Nanobody design against a Spo0A C-terminal domain

The binder covers a largely hydrophobic patch of helices and adjoining loops, edged by acidic side chains. This surface belongs to a sporulation initiation factor Spo0A C-terminal domain-containing protein from an unclassified Anaerotruncus. All structures and binding effects here are computed estimates, presumably reasonable but not measured.

Target sequence: MTETPLQPIYSLKELLRILHISKAYDGYPLLVTAVELAMEDEDRLLRVTKLLYPEIARRHGTSTVCVQKNLRKVIAVCWEHDGKNRIQAISGLCYEQKPTPEIFIGILADYMEKIQRGGKSR

Starting nanobody: QVQLVESGGGLVQPRGSLRLSCAASGFILGFLGMSWYRQAPGKEREMVSTIRFLGGRTNYSDSVKGRFTISRDNAKNTVYLHMNSLKPEDTAVYYCNARSSGENPWGQGTQVTVSS

The two are predicted to dock like this:
Amino acid sequence: MTETPLQPIYSLKELLRILHISKAYDGYPLLVTAVELAMEDEDRLLRVTKLLYPEIARRHGTSTVCVQKNLRKVIAVCWEHDGKNRIQAISGLCYEQKPTPEIFIGILADYMEKIQRGGKSR
Amino acid sequence: QVQLVESGGGLVQPRGSLRLSCAASGFILGFLGMSWYRQAPGKEREMVSTIRFLGGRTNYSDSVKGRFTISRDNAKNTVYLHMNSLKPEDTAVYYCNARSSGENPWGQGTQVTVSS
């Protein structure tokens, strides 16, 4: 058992590491972009196939099908590794089922926005 | 399958208050948020207020800003609309609807009538 660090999470990369989302997954850089885009305009989460995936695909030189598949895989891996408890810890909400990509990305974006609004870097 | 049920409507006097409830019968956290709408006779349905489940951000139409408050009780899978300083023009059937990727069915609504 590892103790939770006393330090708050300051970056998206730290958040993804705590969620056991490895940089080795093809979906890792896509998820980073997805969260950043959702932080810029959360309405992208209401229409992911029209407003989110195409922009990720364009930025990474890939297809929207590839974006969807790789994001789903990364989320599934997170869920398989005690994702319910980790998601509850960062969102304060108990998800009984694996979240959809838009919900998962929204959880991360909301957490990052709280960090940015909650204080200045020390 | 989540079903949404509105309640709490009624007849009130001008400047009165009501609390509407939108109760979900299933897993509400599968949505990005919840919105209240209203439809007066002969008019189109219009958005009144929205709450995002992640972060709790709220928005209000100009016609209700400062008088209405939207809130959520996660333990009860319920979203509320607290209506204060009611006016006759607030008379309408009030509906709640989930904010999600795709369409969600409308409930039956709850009637709010503010006497003139």

Numbering runs sequentially along each chain, without an antibody scheme, and mutations always refer to the binder. Initially, CDR1 sets F27 and L29 against the target loop around Y95, and L32 against target L45, L46 and I103. In CDR2, R52 pairs with target E42 and D43, while L54 lies across target G106, I107 and D110. From CDR3, R99 meets target L46 and S101 meets target E102. Each candidate is built from, and compared with, the current lead.

1. G102S, in CDR3, improves the modelled interface. The glycine has no stable contact, and serine only grazes target E102. However, neighbouring S101 gains contact with target V48 and a backbone hydrogen bond to target E102, suggesting that a less flexible loop positions it better. G102S is carried forward.

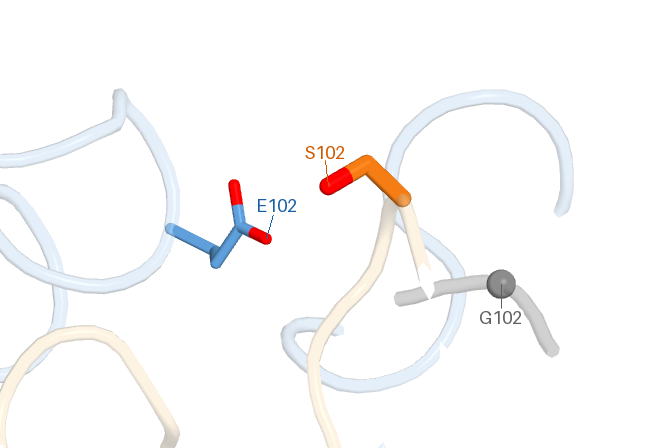
G102S near target E102, with the old binder laid onto the new pose; close-ups show old side chains in gray, new ones in orange and target residues in blue. In every panel, a dashed line is a polar contact in that particular model; some don't hold up in repeat predictions, and the text doesn't count them.

2. With L32F in CDR1 and R57Q in CDR2, the candidate ranks far worse and cannot be placed reliably on the target. In the current lead, L32 nestles among target L45, L46, E102 and I103, and R57 forms a salt bridge with target E42. Added bulk, lost charge or both could be responsible. Neither mutation is kept.

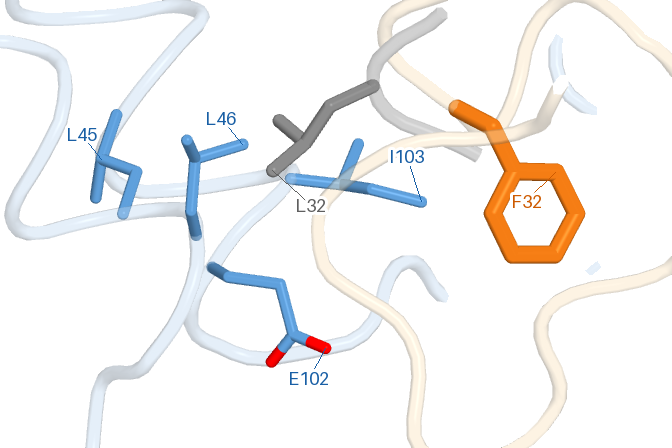
L32F with target L45, L46, E102 and I103.

3. L32Q alone sends computed binding sharply down, again leaving the pose uncertain. Glutamine is close to leucine in size, but its polar amide probably finds too few partners among target L45, L46 and I103. Leucine stays.

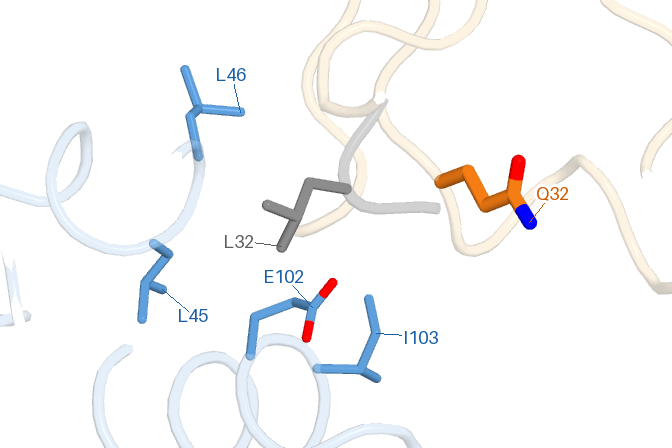
L32Q laid onto the earlier design's pose, beside target L45, L46, E102 and I103.

4. G30M, in CDR1, ranks better. Like the glycine, methionine only brushes target I103. The contact changes are at binder S101, which gains a contact with target L46 and a hydrogen bond to target E102 while losing one to the backbone of target V48. The benefit may therefore be indirect. G30M joins the current lead.

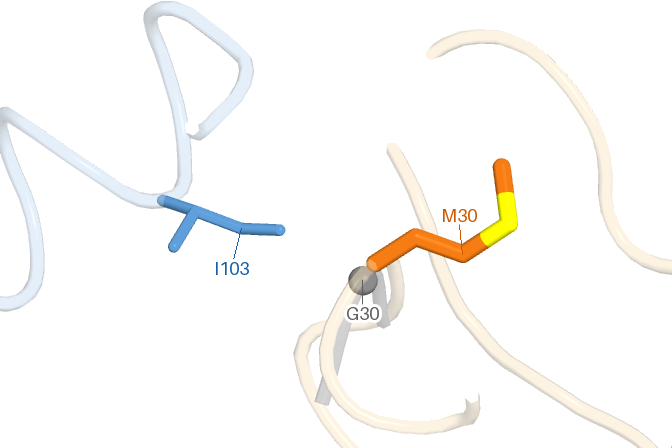
G30M beside target I103.

5. Under three CDR1 mutations, M30N, G33V and M34V, the modelled interface deteriorates. N30 lightly contacts target Y95 and I103, V33 newly reaches target L46, and position 34 stays clear of the target. Binder S101 reverses its previous changes, while L29 gains a backbone hydrogen bond to target Y95 and F27 leaves target E96. These mixed shifts identify no single cause, and the set is dropped.

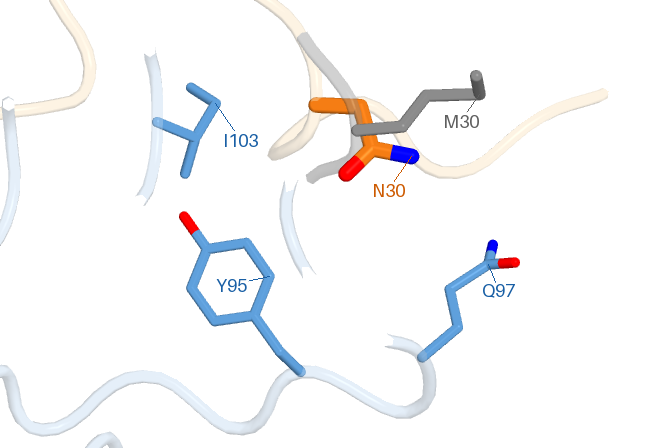
M30N with target Y95, Q97 and I103.

6. Computed binding goes down with L29G. This CDR1 leucine rests against target L93 and Y95, whereas glycine offers only a backbone hydrogen bond to Y95. Binder F27 shifts from target E96 and Q97 to C94, and S101 loses target L46. In this setting the new bond apparently does not make up for the lost packing, so the current lead stands.

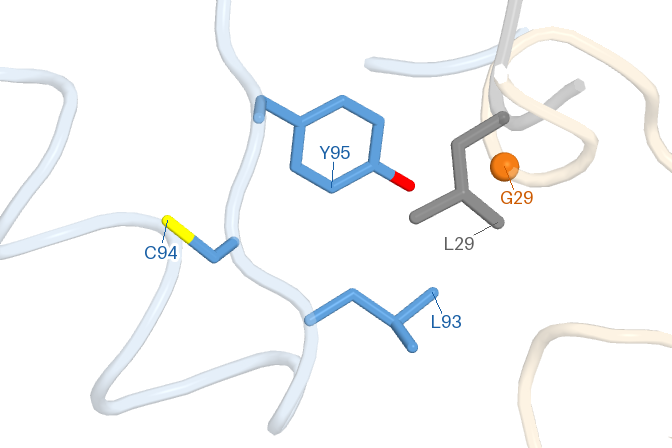
L29G beside target L93, C94 and Y95.

7. Combining L29G and G33V with F53I in CDR2 gives a candidate that ranks better. G29 makes the same trade of packing for a hydrogen bond, and F27 shifts as before, but binder M30 now lies against target Y95 and P99. V33 touches target L46 lightly, and I53, like the phenylalanine, skims target L93. Since L29G alone ranks worse, one or both companions seem to compensate, perhaps by reseating CDR1. All three are kept.

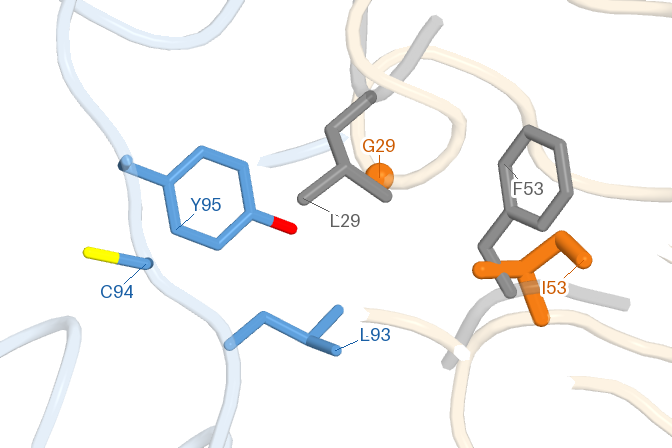
L29G and F53I with target L93, C94 and Y95.

8. The modelled interface improves with M30N plus E103R in CDR3. Asparagine gives up methionine's packing against target Y95 and P99 for slight contact with Y95 and I103. Binder position 103 has no lasting contact either way, so contacts do not explain the gain. A more positive binder might suit the site's acidic residues, but neither mutation is isolated. Both enter the current lead.

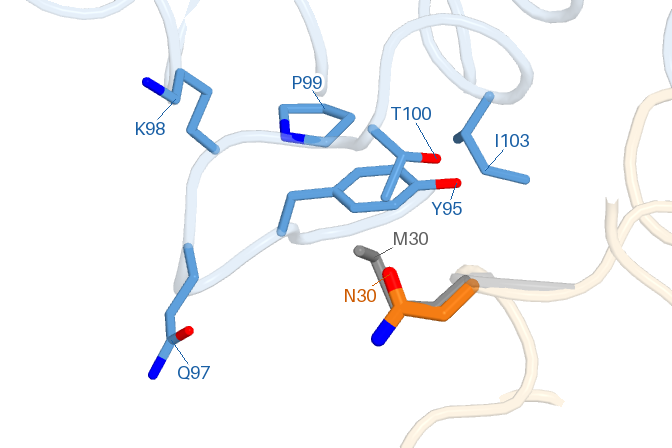
M30N with target Y95, P99, I103 and nearby loop residues.

9. F27L, L32F and S102Y together rank far worse. L27 keeps target Y95 but loses C94, Y102 loses its light touch on target E102, and binder S101 exchanges its hydrogen bond to target V48 for one to E102. F32 retains all of leucine's neighbours, though it may fit them less well. The loss cannot be assigned to one mutation, and none is retained.

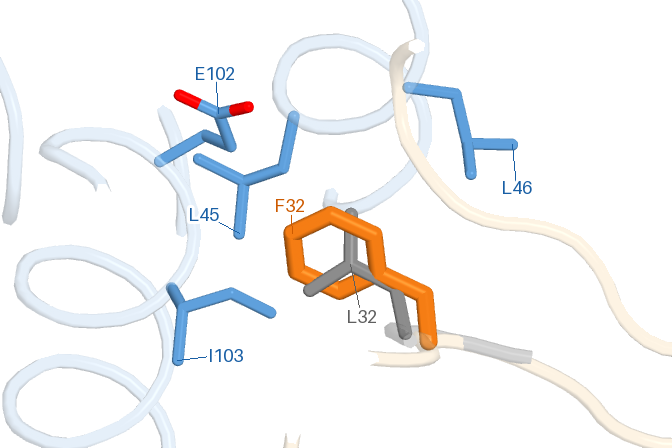
L32F among target L45, L46, E102 and I103.

10. F31D, in CDR1, makes computed binding fall steeply. Both side chains only graze target I103, and binder S102 even gains a backbone hydrogen bond to target E102, so the contacts offer no explanation. The ring may support the loop's shape, or a negative charge may be unwelcome near this acid-edged patch. F31 remains.

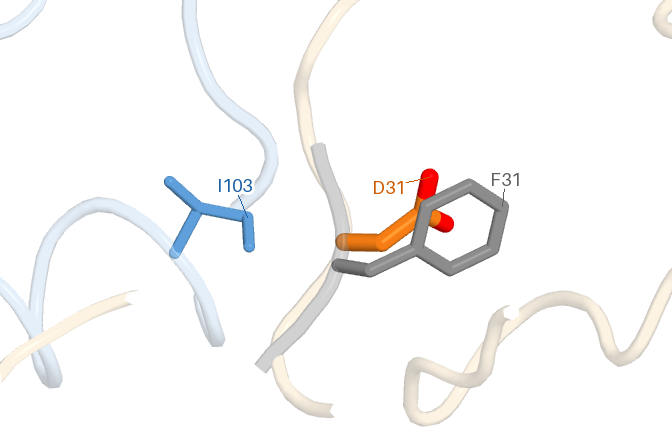
F31D beside target I103.

11. G29A leaves the ranking about the same. Alanine keeps the backbone hydrogen bond to target Y95 and adds packing against target L93 and Y95. Meanwhile, binder R99 comes close to target R47, a like-charge pairing that might offset the gain. The current lead keeps glycine.

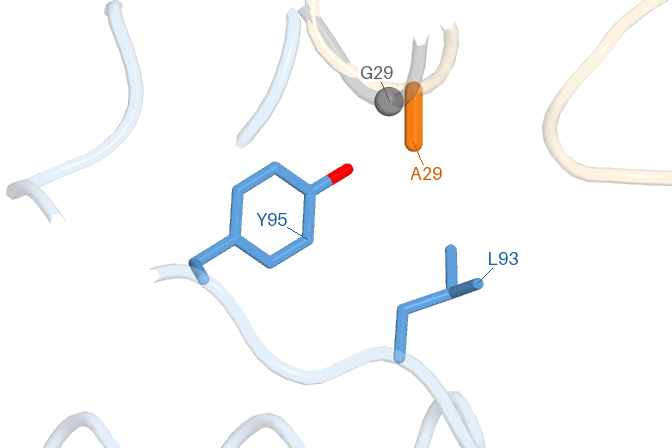
G29A with target L93 and Y95.

12. With N30Y, S100Y and S102N, the modelled interface deteriorates badly. Y30 contacts target L93 instead of Y95 and I103. In CDR3, Y100 and N102 lose the serines' light contacts around target L46 and E102. Binder S101 loses its hydrogen bonds to target V48 and E102, and F27 leaves target C94. The larger side chains may displace both loops, and all three are discarded.

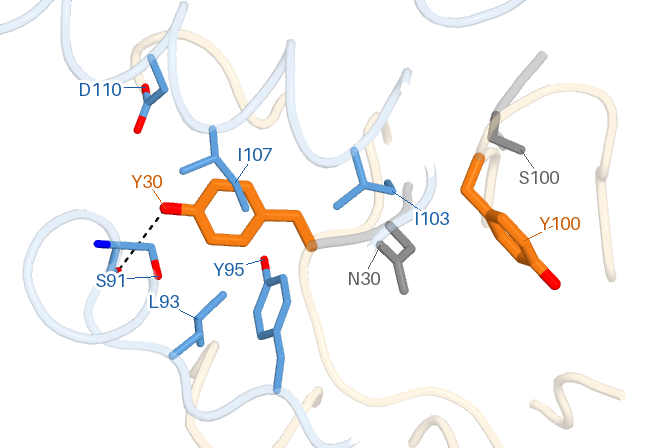
N30Y and S100Y, with the old binder laid onto the new pose, near target residues including L93, Y95 and I103.

13. F27V ranks worse. Phenylalanine covers target C94 and Y95, while valine just reaches C94. Binder N30 settles against target Y95, but apparently cannot replace the broad aromatic surface. F27 is retained.

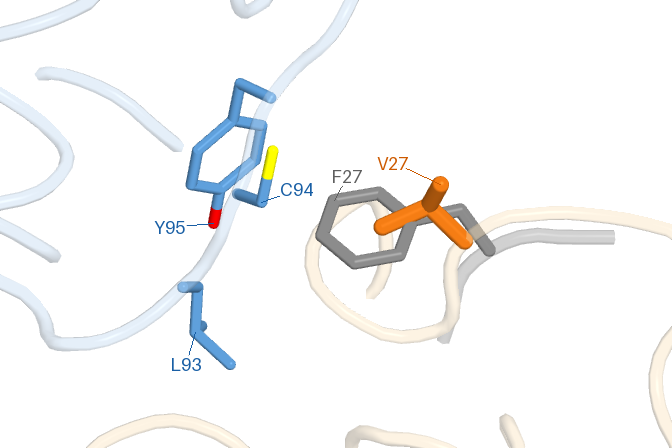
F27V beside target L93, C94 and Y95.

14. For L32I, R99F and S101H, computed binding goes down. I32 keeps only target L46 of leucine's neighbours, and F99 contacts L46 as arginine does. H101 spreads over target L46, R47, V48 and E102, but replaces serine's hydrogen bonds with one to the backbone of target L45. Binder F27 and R52 also gain contacts. Poorer filling at position 32 is a plausible but unisolated cause, and the current lead is unchanged.

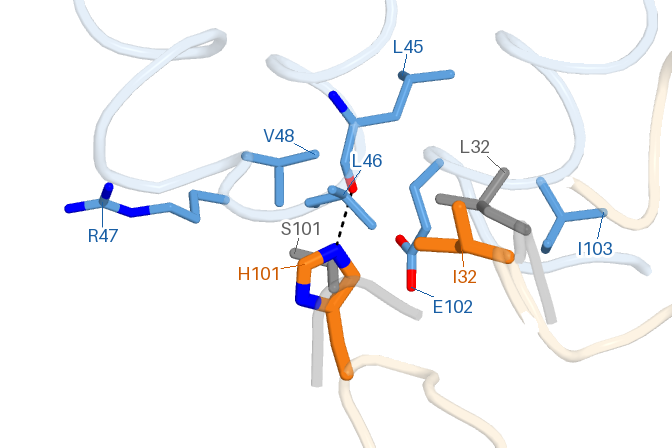
S101H and L32I with target L45, L46, R47, V48, E102 and I103.

15. F31Y with S101T makes little difference to computed binding. Y31 brushes target I103 as before. T101 preserves serine's contacts and adds hydrogen bonds to the backbone of target L45 and L46, while binder F27 gains target L93. Keeping the ring and the small hydroxyl side chain seems tolerated, but neither mutation is adopted.

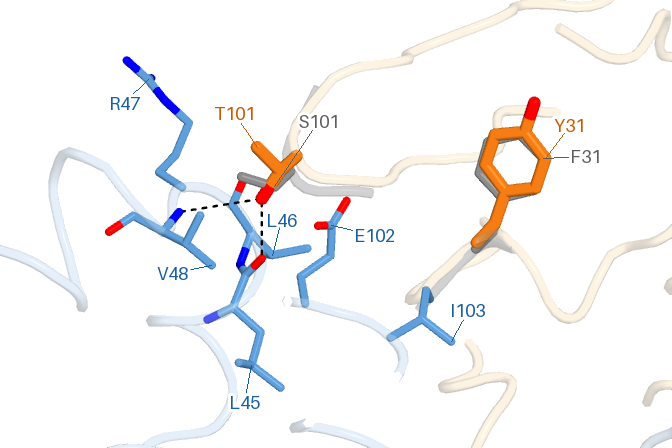
S101T and F31Y with target L45, L46, R47, V48, E102 and I103.

16. L54P with S102V ranks far worse. P54 still meets target G106 and I107, and V102 still grazes target E102. Binder S101 swaps its hydrogen bond to target V48 for one to E102, and R57 approaches the like-charged target R117. Proline may distort CDR2, or valine may misalign CDR3. Both are rejected.

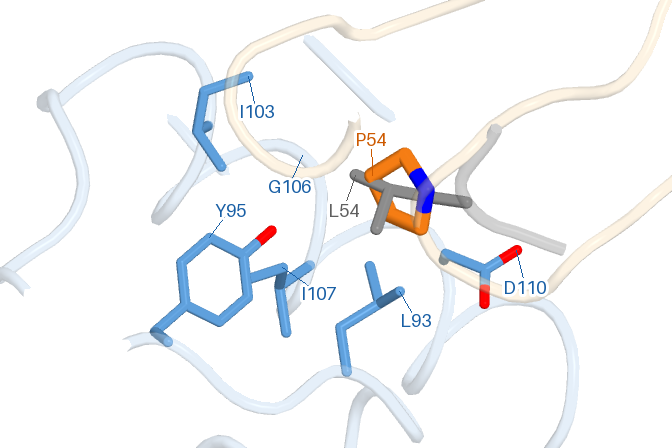
L54P near target G106, I107 and surrounding residues.

Candidate 8 is the best overall, ranking far better than the start with a confidently predicted interface. It carries L29G, G30N, G33V, F53I, G102S and E103R.

Final nanobody: QVQLVESGGGLVQPRGSLRLSCAASGFIGNFLVMSWYRQAPGKEREMVSTIRILGGRTNYSDSVKGRFTISRDNAKNTVYLHMNSLKPEDTAVYYCNARSSSRNPWGQGTQVTVSS

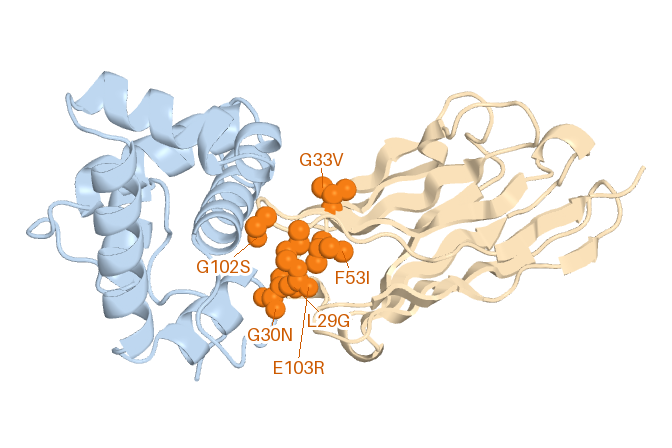
The final complex, with the target pale blue, the binder pale orange and side chains that differ from the start as orange spheres.

The predictions favor a hydrophobic centre, with binder L32 among target L45, L46 and I103. Around it, F27 covers target C94 and Y95, L54 lies against target G106 and I107, R99 meets target L46, and framework N74 contacts target L93. Binder R52 and R57 supply positive charge to target E42. Position 101 suits serine or probably threonine, hydrogen bonding to target V48 and E102, with serine beside it at 102. Position 29 can be glycine or alanine, bonding through its backbone to target Y95, although glycine helps only alongside other mutations.

The predictions most clearly disfavor glutamine at binder position 32, aspartate in place of the aromatic at 31, and shrinking F27 to valine. Phenylalanine or isoleucine at 32, proline at 54, loss of R57 and larger residues at 100 or 102 also merit caution, though each appears only in combination.